# Mutating an antibody Fv against ribonuclease VapC

The surface that this antibody covered on the bacterial ribonuclease VapC was largely helical, mixing hydrophobic side chains with charged ones and with stretches of exposed loop backbone. All structures and binding effects described here were computed rather than measured.

Target sequence: MSEVVLDASALLAVFNGEPGSDRVIEALPEAVISAVNLAEVATKLQERGMPDDRIRANIEALELTVIPLEMGLAIDTGLLRAATRSAGLSLGDRACLALAGSLGATAVTTDRAWQDLDIGIAIELAR

Starting Fv: VH: EVQLVESGGGLVKPGGSLKLSCAASGFTYPGLEESWVRQTPEKRLELVAHIFYIRGKPYYPDTVKGRFTISRDNAKNTLYLQMSSLKSEDTAMYYCTRNDYLKNAMKYWGQGTTLTVSS VL: DIVMTQSHKFMSTSVGDRVSITCKASQDIGNGVAWYQQRPGQSPKLLIYSASRRSTGVPDRFTGSGSGTDFTFTISSVQAEDLAVYYCQQYSNVLPTFGGGTKLEIK

Co-folded model of the target and the binder:
């Protein structure tokens, strides 16, 4: 069974009750997320009005496996810019992809722009 | 459109047991966080059980811990409260609630079902 | 447990008046406060969340303020339909607790 790496949009779909949230919920026991993407999730929850202490409690209740952005992953994240420029992926999107590449895992996203990438990293659109 | 409907209330003797149900309809996705909140005859609101859907992890205040069990049947979109060792102080109107996802406050409430614990 | 205290059980007012209901938390809860209205014979209804944000469809006359331990709910111009009990709630953690409620009576 392959590990999955969640981008911020995939985890936010759970909190928003969006299409694809069931797939992400099923994957949570095996899933990992970059600390960069977790920071994005926390930011978006705050922008939408969730109280700060509640954000902490909700994230802790998910019991996520969080991977820090150490030097090797940080460099790989930066080097993905050229191959992903046409899709307009953010730094956080590239951190997700770099982590997936390093683990040989599938990146799970709700962003259709990722489907057209030809970068040697498996990508699944959560629906 | 969206509805939460509680059922299963009634009259029970002290020490007895009862199971409450809350049927959800009209929602496009099962609730992330669901609770049982009771309102005493004195009109105090007290959470008695909370469940986080993703891990099914329950939380209880000390007043009911060990006596009440919250559970969920996802296929039926139904929340349950199993109550045992009932006491007169458990007499209340019992509401089920569902949080609003992004607001994460108790947005949705049922109409309630009454439990009376008396000899 | 975090204790939420509403110091007034009853308040009497007239249509058009401004009324404020207070709520105090036993510890710092940031902005993790909600306010609920319960009209006679009805279930509680969420009015305010995150201390100061109105839930969808809630009229502008309902406002909330405060942070930390001291919170205020205000009705700027009371209407006859505002006859209800108002509850504050902390929801900063996984075991939300409610204030004792403040019953607003219209003269």
């Amino acid at each position: 069974m392959s590990e999955v790496v969640l981008d911020a949009s995939a985890l936010l779909a759970v909190f928003n009750g969006e299409p694809g949230s069931d797939r992400v919920i099923e994957a949570l026991p095996e899933a990992v997320i970059s600390a960069v993407n977790l920071a994005e999730v926390a930011t978006k929850l705050q922008e939408r009005g969730m109280p700060d202490d509640r954000i902490r409690a909700n994230i802790e209740a998910l019991e996520l496996t969080v991977i820090p952005l150490e030097m090797g992953l940080a460099i790989d994240t930066g080097l993905l810019r050229a191959a992903t420029r046409s899709a307009g992926l953010s730094l956080g999107d590239r951190a997700c992809l770099a982590l997936a590449g390093s683990l040989g895992a599938t990146a799970v996203t709700t962003d259709r722009a990722w489907q057209d990438l030809d970068i040697g990293i498996a990508i699944e659109l959560a629906r | 459109e969206v509805q939460l409907v509680e059922s299963g209330g009634g009259l029970v003797k002290p020490g007895g047991s009862l199971k409450l149900s809350c049927a959800a309809s009209g929602f496009t996705y099962p609730g992330l966080e669901e609770s049982w909140v009771r309102q005493t005859p004195e009109k105090r609101l007290e959470l008695v059980a909370h469940i986080f859907y993703i891990r099914g992890k329950p939380y209880y205040p000390d007043t009911v811990k060990g006596r009440f069990t919250i559970s969920r049947d996802n296929a039926k979109n139904t929340l349950y409260l199993q109550m045992s060792s009932l006491k007169s102080e458990d007499t209340a109107m019992y509401y089920c609630t569902r949080n609003d996802y992004l607001k994460n406050a108790m947005k949705y409430w049922g109409q309630g079902t009454t439990l009376t614990v008396s000899s | 447990d975090i204790v939420m205290t509403q110091s007034h059980k009853f308040m009497s007012t007239s249509v058009g008046d401004r009324v404020s209901i207070t709520c105090k938390a036993s510890q710092d809860i940031g902005n993790g406060v909600a306010w609920y209205q319960q009209r006679p014979g009805q279930s509680p209804k969420l009015l305010i969340y995150s201390a100061s944000r109105r839930s969808t469809g809630v009229p502008d006359r309902f406002t909330g303020s405060g942070s930390g331990t001291d919170f205020t709910f205000t009705i700027s111009s009371v209407q006859a339909e505002d006859l209800a009990v108002y509850y504050c709630q902390q929801y900063s953690n996984v075991l939300p607790t409610f204030g004792g409620g403040t019953k607003l009576e219209i003269k």

HC and LC mark the binder's heavy and light chains, each numbered sequentially rather than by an antibody scheme.

In the starting model, CDR-H2 lay against target Ile25, Leu28 and Ala61 to Glu63, while CDR-H3 reached from target Phe15 to Met50 and Asn58. The LC covered target Gly49 and Pro51. Both chains met target Arg54, which formed a salt bridge with HC Glu33.

## HC F52T and L102F

With HC F52T and L102F, the Fv was predicted to bind far worse than the starting design. HC Phe52 in CDR-H2 had rested against target Ala61 and Leu62, and HC Leu102 in CDR-H3 against target Asn16 and Arg48. The variant could not be placed reliably, so lost hydrophobic surface at one site could not be distinguished from crowding at the other.

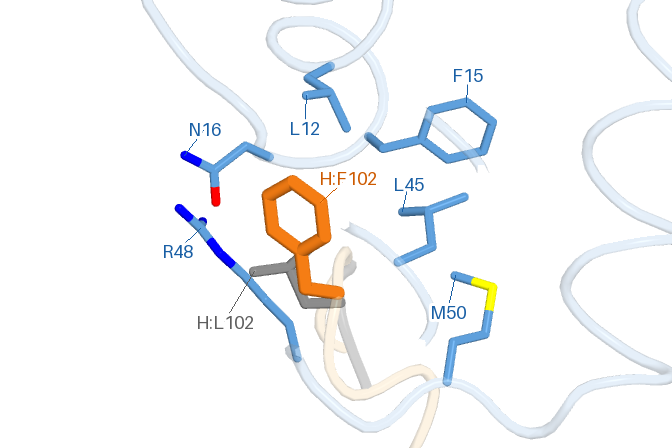
HC L102F near target Phe15, Asn16 and Arg48, with the old side chain gray, the new one orange and target residues blue. Here and below, any dashes link polar atoms that lie close in one sampled model; the discussion ignores those that don't recur across predictions.

## HC Y59G with LC S50I and Y91E

The calculation strongly disfavored HC Y59G with LC S50I and Y91E, and the starting design stayed. LC Ser50 in CDR-L2 had hydrogen-bonded to the backbone of target Gly49, and LC Tyr91 in CDR-L3 had lain against target Pro51 and Arg54. HC Tyr59 in CDR-H2 had made no consistent contact. Glutamate might seem a natural partner for arginine, but no dependable model emerged to show such a pairing.

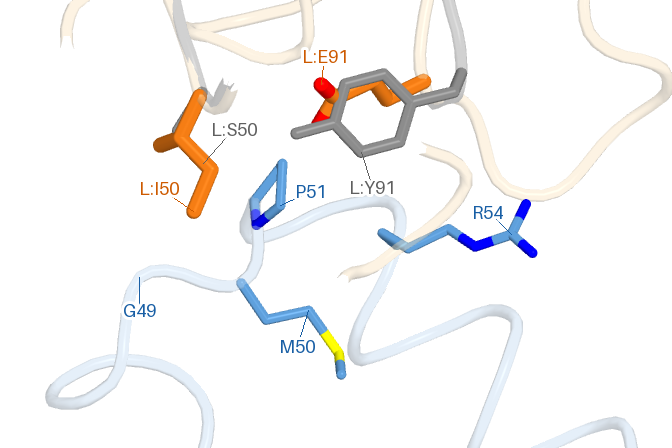
LC S50I and Y91E, laid onto the earlier pose, near target Gly49, Pro51 and Arg54.

## LC P96V

LC P96V was predicted to strengthen binding and gave the best design so far. Neither residue at this CDR-L3 position consistently touched the target. Elsewhere, HC Glu33 gained a hydrogen bond to target Asn58, and HC Arg55 settled against target Glu63. The benefit was presumably indirect, perhaps from releasing proline's constraint on the backbone.

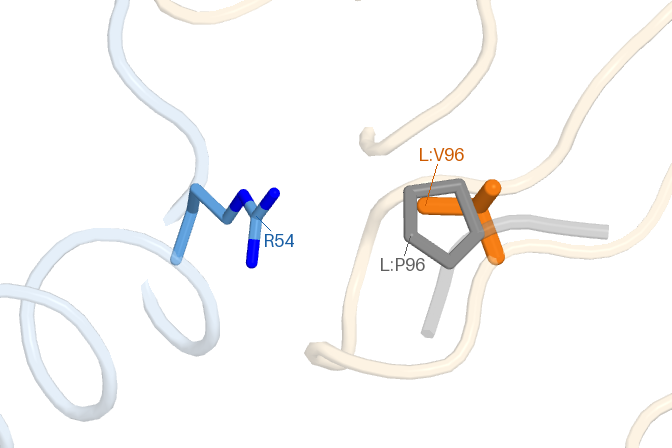
LC P96V near target Arg54.

## HC R55I

HC R55I was predicted to destabilize the complex relative to the best design so far. In CDR-H2, the arginine had leaned on target Glu63 and hydrogen-bonded to the backbone of Leu62 and Glu63. Isoleucine made only a contact with target Ala61, probably a poor exchange, since its side chain cannot donate hydrogen bonds.

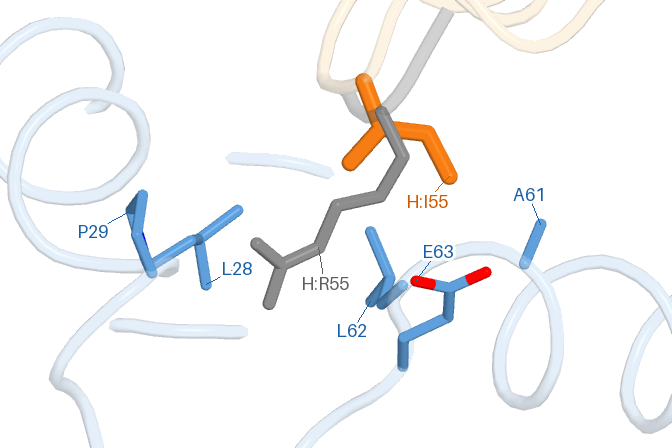
HC R55I beside target Ala61, Leu62 and Glu63.

## LC G32L

The LC G32L variant was predicted to bind worse. In CDR-L1, glycine had only grazed target Pro51, whereas leucine pressed against it. CDR-H2 gained some contacts, but HC Ile54 left target Leu28, and HC Arg55 lost its bond to the backbone of target Glu63. A side chain this large may have nudged the whole Fv.

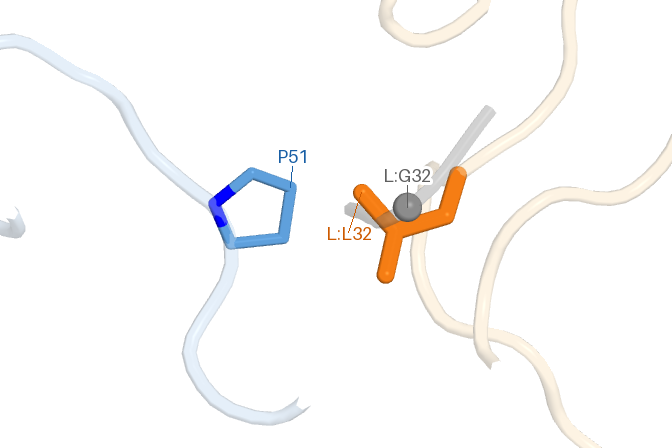
LC G32L beside target Pro51.

## HC L102Q and N104H

Together, HC L102Q and N104H were favored by the calculation, and both CDR-H3 mutations were kept. HC Leu102 had rested on target Asn16, while glutamine only brushed Phe15, Asn16 and Arg48. HC His104 retained asparagine's contact with target Met50 but not its hydrogen bond to Asn58.

The gain may have arisen elsewhere: HC Phe52 reached target Ala57, and the backbone of LC Val94 bonded to target Arg54. Neither mutation was tested alone.

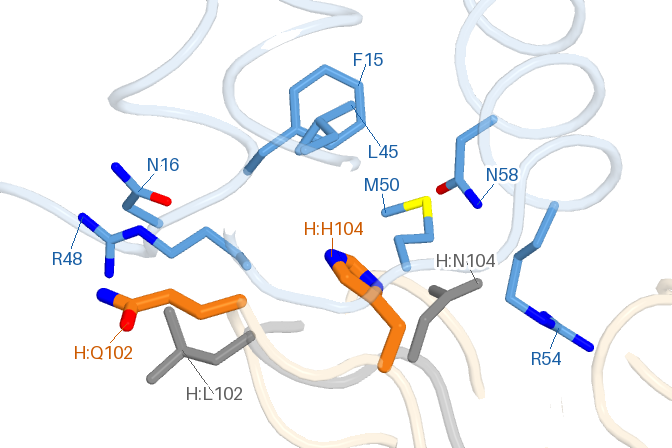
HC L102Q and N104H among target Asn16, Arg48, Met50 and Asn58.

## HC F52G and Y101N

Combining HC F52G with Y101N was predicted to weaken binding greatly. HC Phe52 had covered target Ala57, Asn58 and Ala61, and HC Tyr101 in CDR-H3 had covered target Phe15 to Gly17. With both rings removed, the Fv had no trustworthy placement, and the cost could not be divided between the sites.

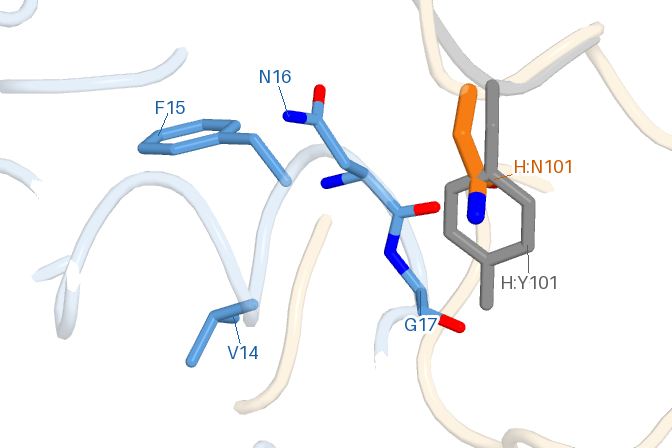
HC Y101N near target Phe15, Asn16 and Gly17.

## HC F52V

On its own, HC F52V was strongly disfavored by the calculation. Valine kept the contact with target Ala61 but not those with Ala57 and Asn58, and LC Val94 lost its backbone bond to target Arg54. Hydrophobicity alone was apparently insufficient. Alanines leave a shallow surface on a helix, which a broad ring can probably cover better than a short, branched side chain. This also fitted the earlier variants carrying threonine or glycine here.

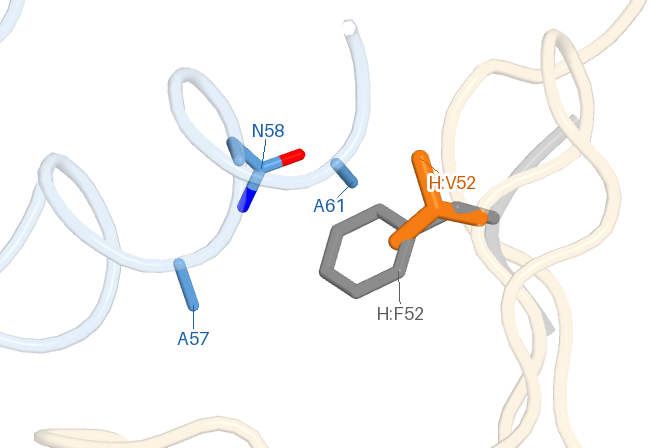
HC F52V beside target Ala57, Asn58 and Ala61.

## HC Y101L and K103I

HC Y101L and K103I were predicted to stabilize the complex, and the pair joined the best design so far. Leucine only skimmed target Phe15 to Gly17, where tyrosine had sat closely, and lightly touched Arg48. HC Ile103 brushed target Arg48 and Met50, whereas lysine had made no lasting contact. HC Tyr29 lost its contact with target Glu18.

These contacts did not explain the gain. Removing a positive charge near target Arg48 may have helped, but that change was not isolated.

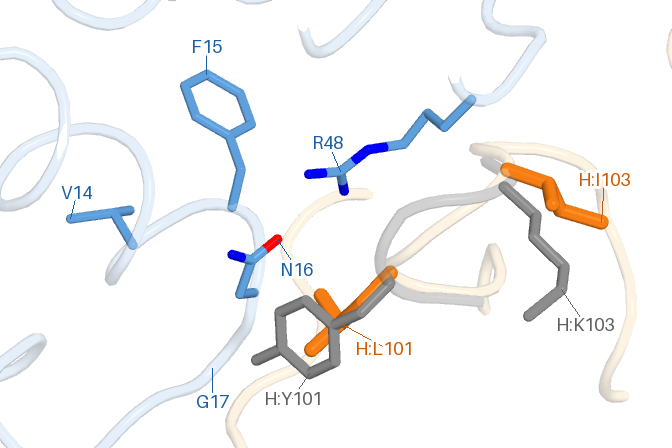
HC Y101L and K103I near target Phe15, Asn16, Gly17 and Arg48.

## LC Y49G and S50N

With LC Y49G and S50N, predicted binding was essentially unchanged, and neither was kept. Glycine removed the faint contact of framework residue LC Tyr49 with target Arg48. LC Asn50 preserved serine's interactions with target Gly49 and also reached Pro51. Other contacts formed, but a backbone bond between LC Ser92 and target Arg54 disappeared, so gains and losses may have cancelled.

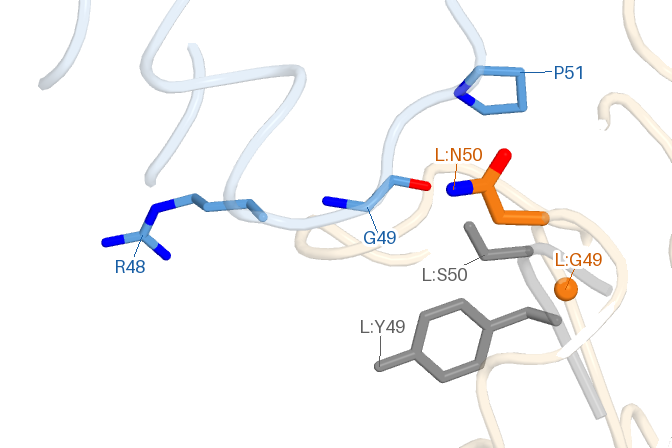
LC S50N and Y49G beside target Arg48, Gly49 and Pro51.

## HC N99Q with LC G32R and Y91R

The variant carrying HC N99Q with LC G32R and Y91R was predicted to bind much worse. HC position 99 in CDR-H3 remained in marginal contact with target Arg54. LC Arg32 traded glycine's light touch on target Pro51 for a salt bridge to Asp53. However, LC Arg91 brought positive charge close to target Arg54, replacing tyrosine's backbone bond to that residue and its contact with Pro51.

The Fv shifted, and HC Ile54 moved from target Ile25 to Val14 and Phe15. Repulsion plausibly contributed, as might the bulk at LC position 32.

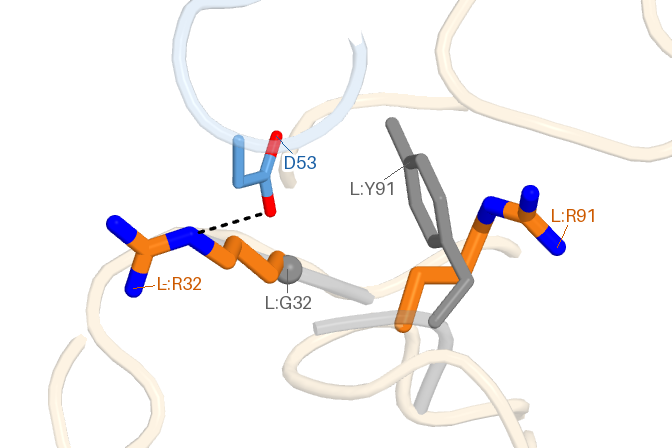
LC Y91R and G32R near target Asp53, with the old binder laid onto the new pose.

## LC Y91K

LC Y91K alone was predicted to destabilize the complex severely. Tyrosine had lain against target Pro51 and bonded through its backbone to Arg54; the lysine variant yielded no reliable arrangement. Variants with either charge here had now fared badly, suggesting that losing the ring against proline mattered beyond any repulsion.

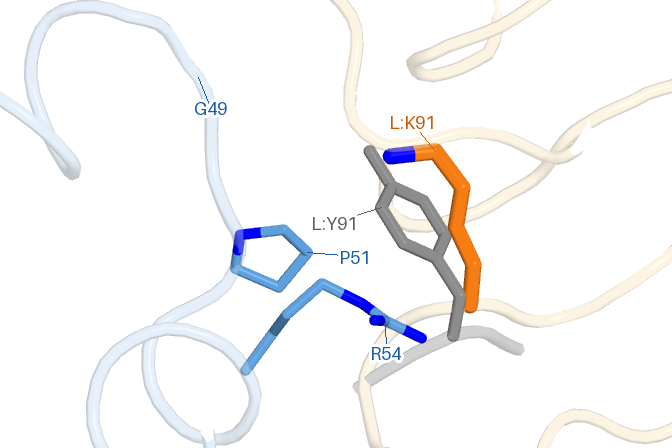
LC Y91K near target Gly49, Pro51 and Arg54.

## HC Y53P

The calculation favored HC Y53P, which was carried forward. This CDR-H2 tyrosine had scarcely reached target Ile25, and proline made no persistent contact. HC Glu33, Arg55 and Lys57 gained close contacts with target Arg54, Leu62 and Ala61, respectively, while the LC lost hydrogen bonds to the target backbone at Arg48, Gly49 and Arg54. Proline may have held the loop in a shape that suited its neighbours.

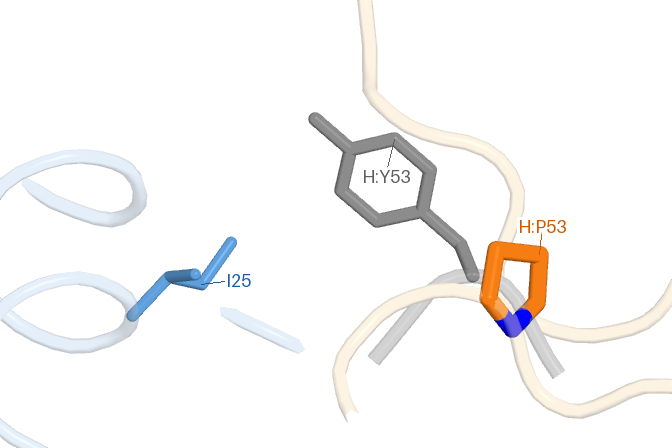
HC Y53P near target Ile25.

## HC G31A with LC G32A and N93T

Adding HC G31A with LC G32A and N93T was predicted to strengthen binding, and all three were retained. HC position 31 in CDR-H1 still had no regular target contact. LC Thr93 kept asparagine's backbone bond to target Arg54, and LC Ala32 sat against target Pro51, which glycine had only grazed. A methyl group may have filled a space too small for leucine, although the credit belonged to the mutations as a set.

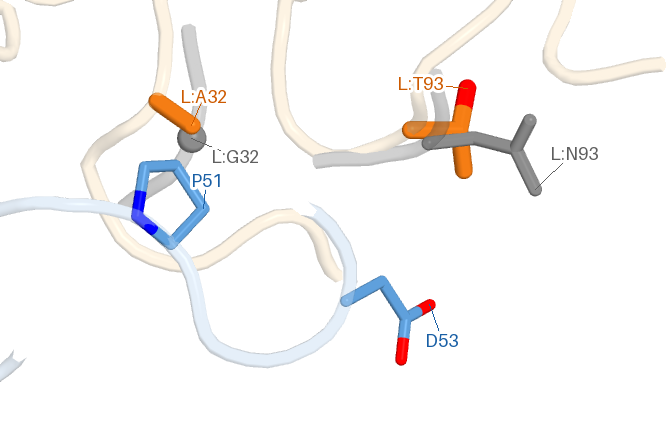
LC N93T and G32A near target Pro51 and Asp53.

## HC I54L, R55A and L101E

HC I54L, R55A and L101E were predicted to weaken binding compared with the best design so far. HC Leu54 preserved isoleucine's contacts with target Ile25 and Leu62. HC Glu101 rested on target Asn16 but lacked leucine's backbone bond to Arg48. HC Ala55 merely brushed target Ala61, giving up arginine's salt bridge to Glu63 and hydrogen bond to the Leu62 backbone.

New hydrogen bonds from HC Gln102 to target Asn16 and Arg48 apparently did not compensate. Given the HC R55I result, losing arginine was a likely cause.

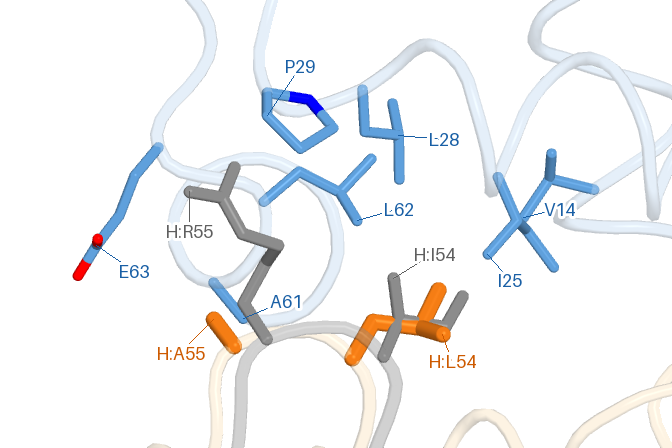
HC I54L and R55A near target Ile25, Ala61, Leu62 and Glu63.

## The resulting design

The best design overall carried HC G31A, Y53P, Y101L, L102Q, K103I and N104H, with LC G32A, N93T and P96V. It was predicted to bind far better than the starting Fv, and its interface was modelled with confidence.

Final Fv: VH: EVQLVESGGGLVKPGGSLKLSCAASGFTYPALEESWVRQTPEKRLELVAHIFPIRGKPYYPDTVKGRFTISRDNAKNTLYLQMSSLKSEDTAMYYCTRNDLQIHAMKYWGQGTTLTVSS VL: DIVMTQSHKFMSTSVGDRVSITCKASQDIGNAVAWYQQRPGQSPKLLIYSASRRSTGVPDRFTGSGSGTDFTFTISSVQAEDLAVYYCQQYSTVLVTFGGGTKLEIK

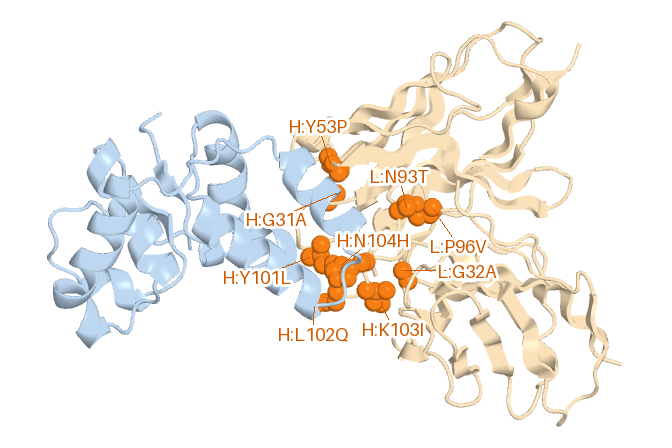
The whole final complex, with the target pale blue, the binder pale orange and side chains that differ from the start as orange spheres.

## What the predictions favored against VapC

The clearest preferences were for aromatic rings at HC position 52, over target Ala57, Asn58 and Ala61, and at LC position 91, against target Pro51. Arginine was favored at HC position 55, where it engaged target Leu62 and Glu63. The final model also placed hydrophobic HC Ile54 against target Ile25 and Leu62, and held target Arg54 between acidic HC Glu33 and the CDR-L3 backbone, although HC Glu33 was never mutated.

Gains came from around these anchors. The predictions favored proline at HC position 53 and valine at LC position 96 and, within combinations, a small alanine at LC position 32 and a remodelled CDR-H3. They argued against shrinking HC Phe52, making HC position 55 nonpolar, putting a charge at LC position 91, or placing a bulky side chain at LC position 32.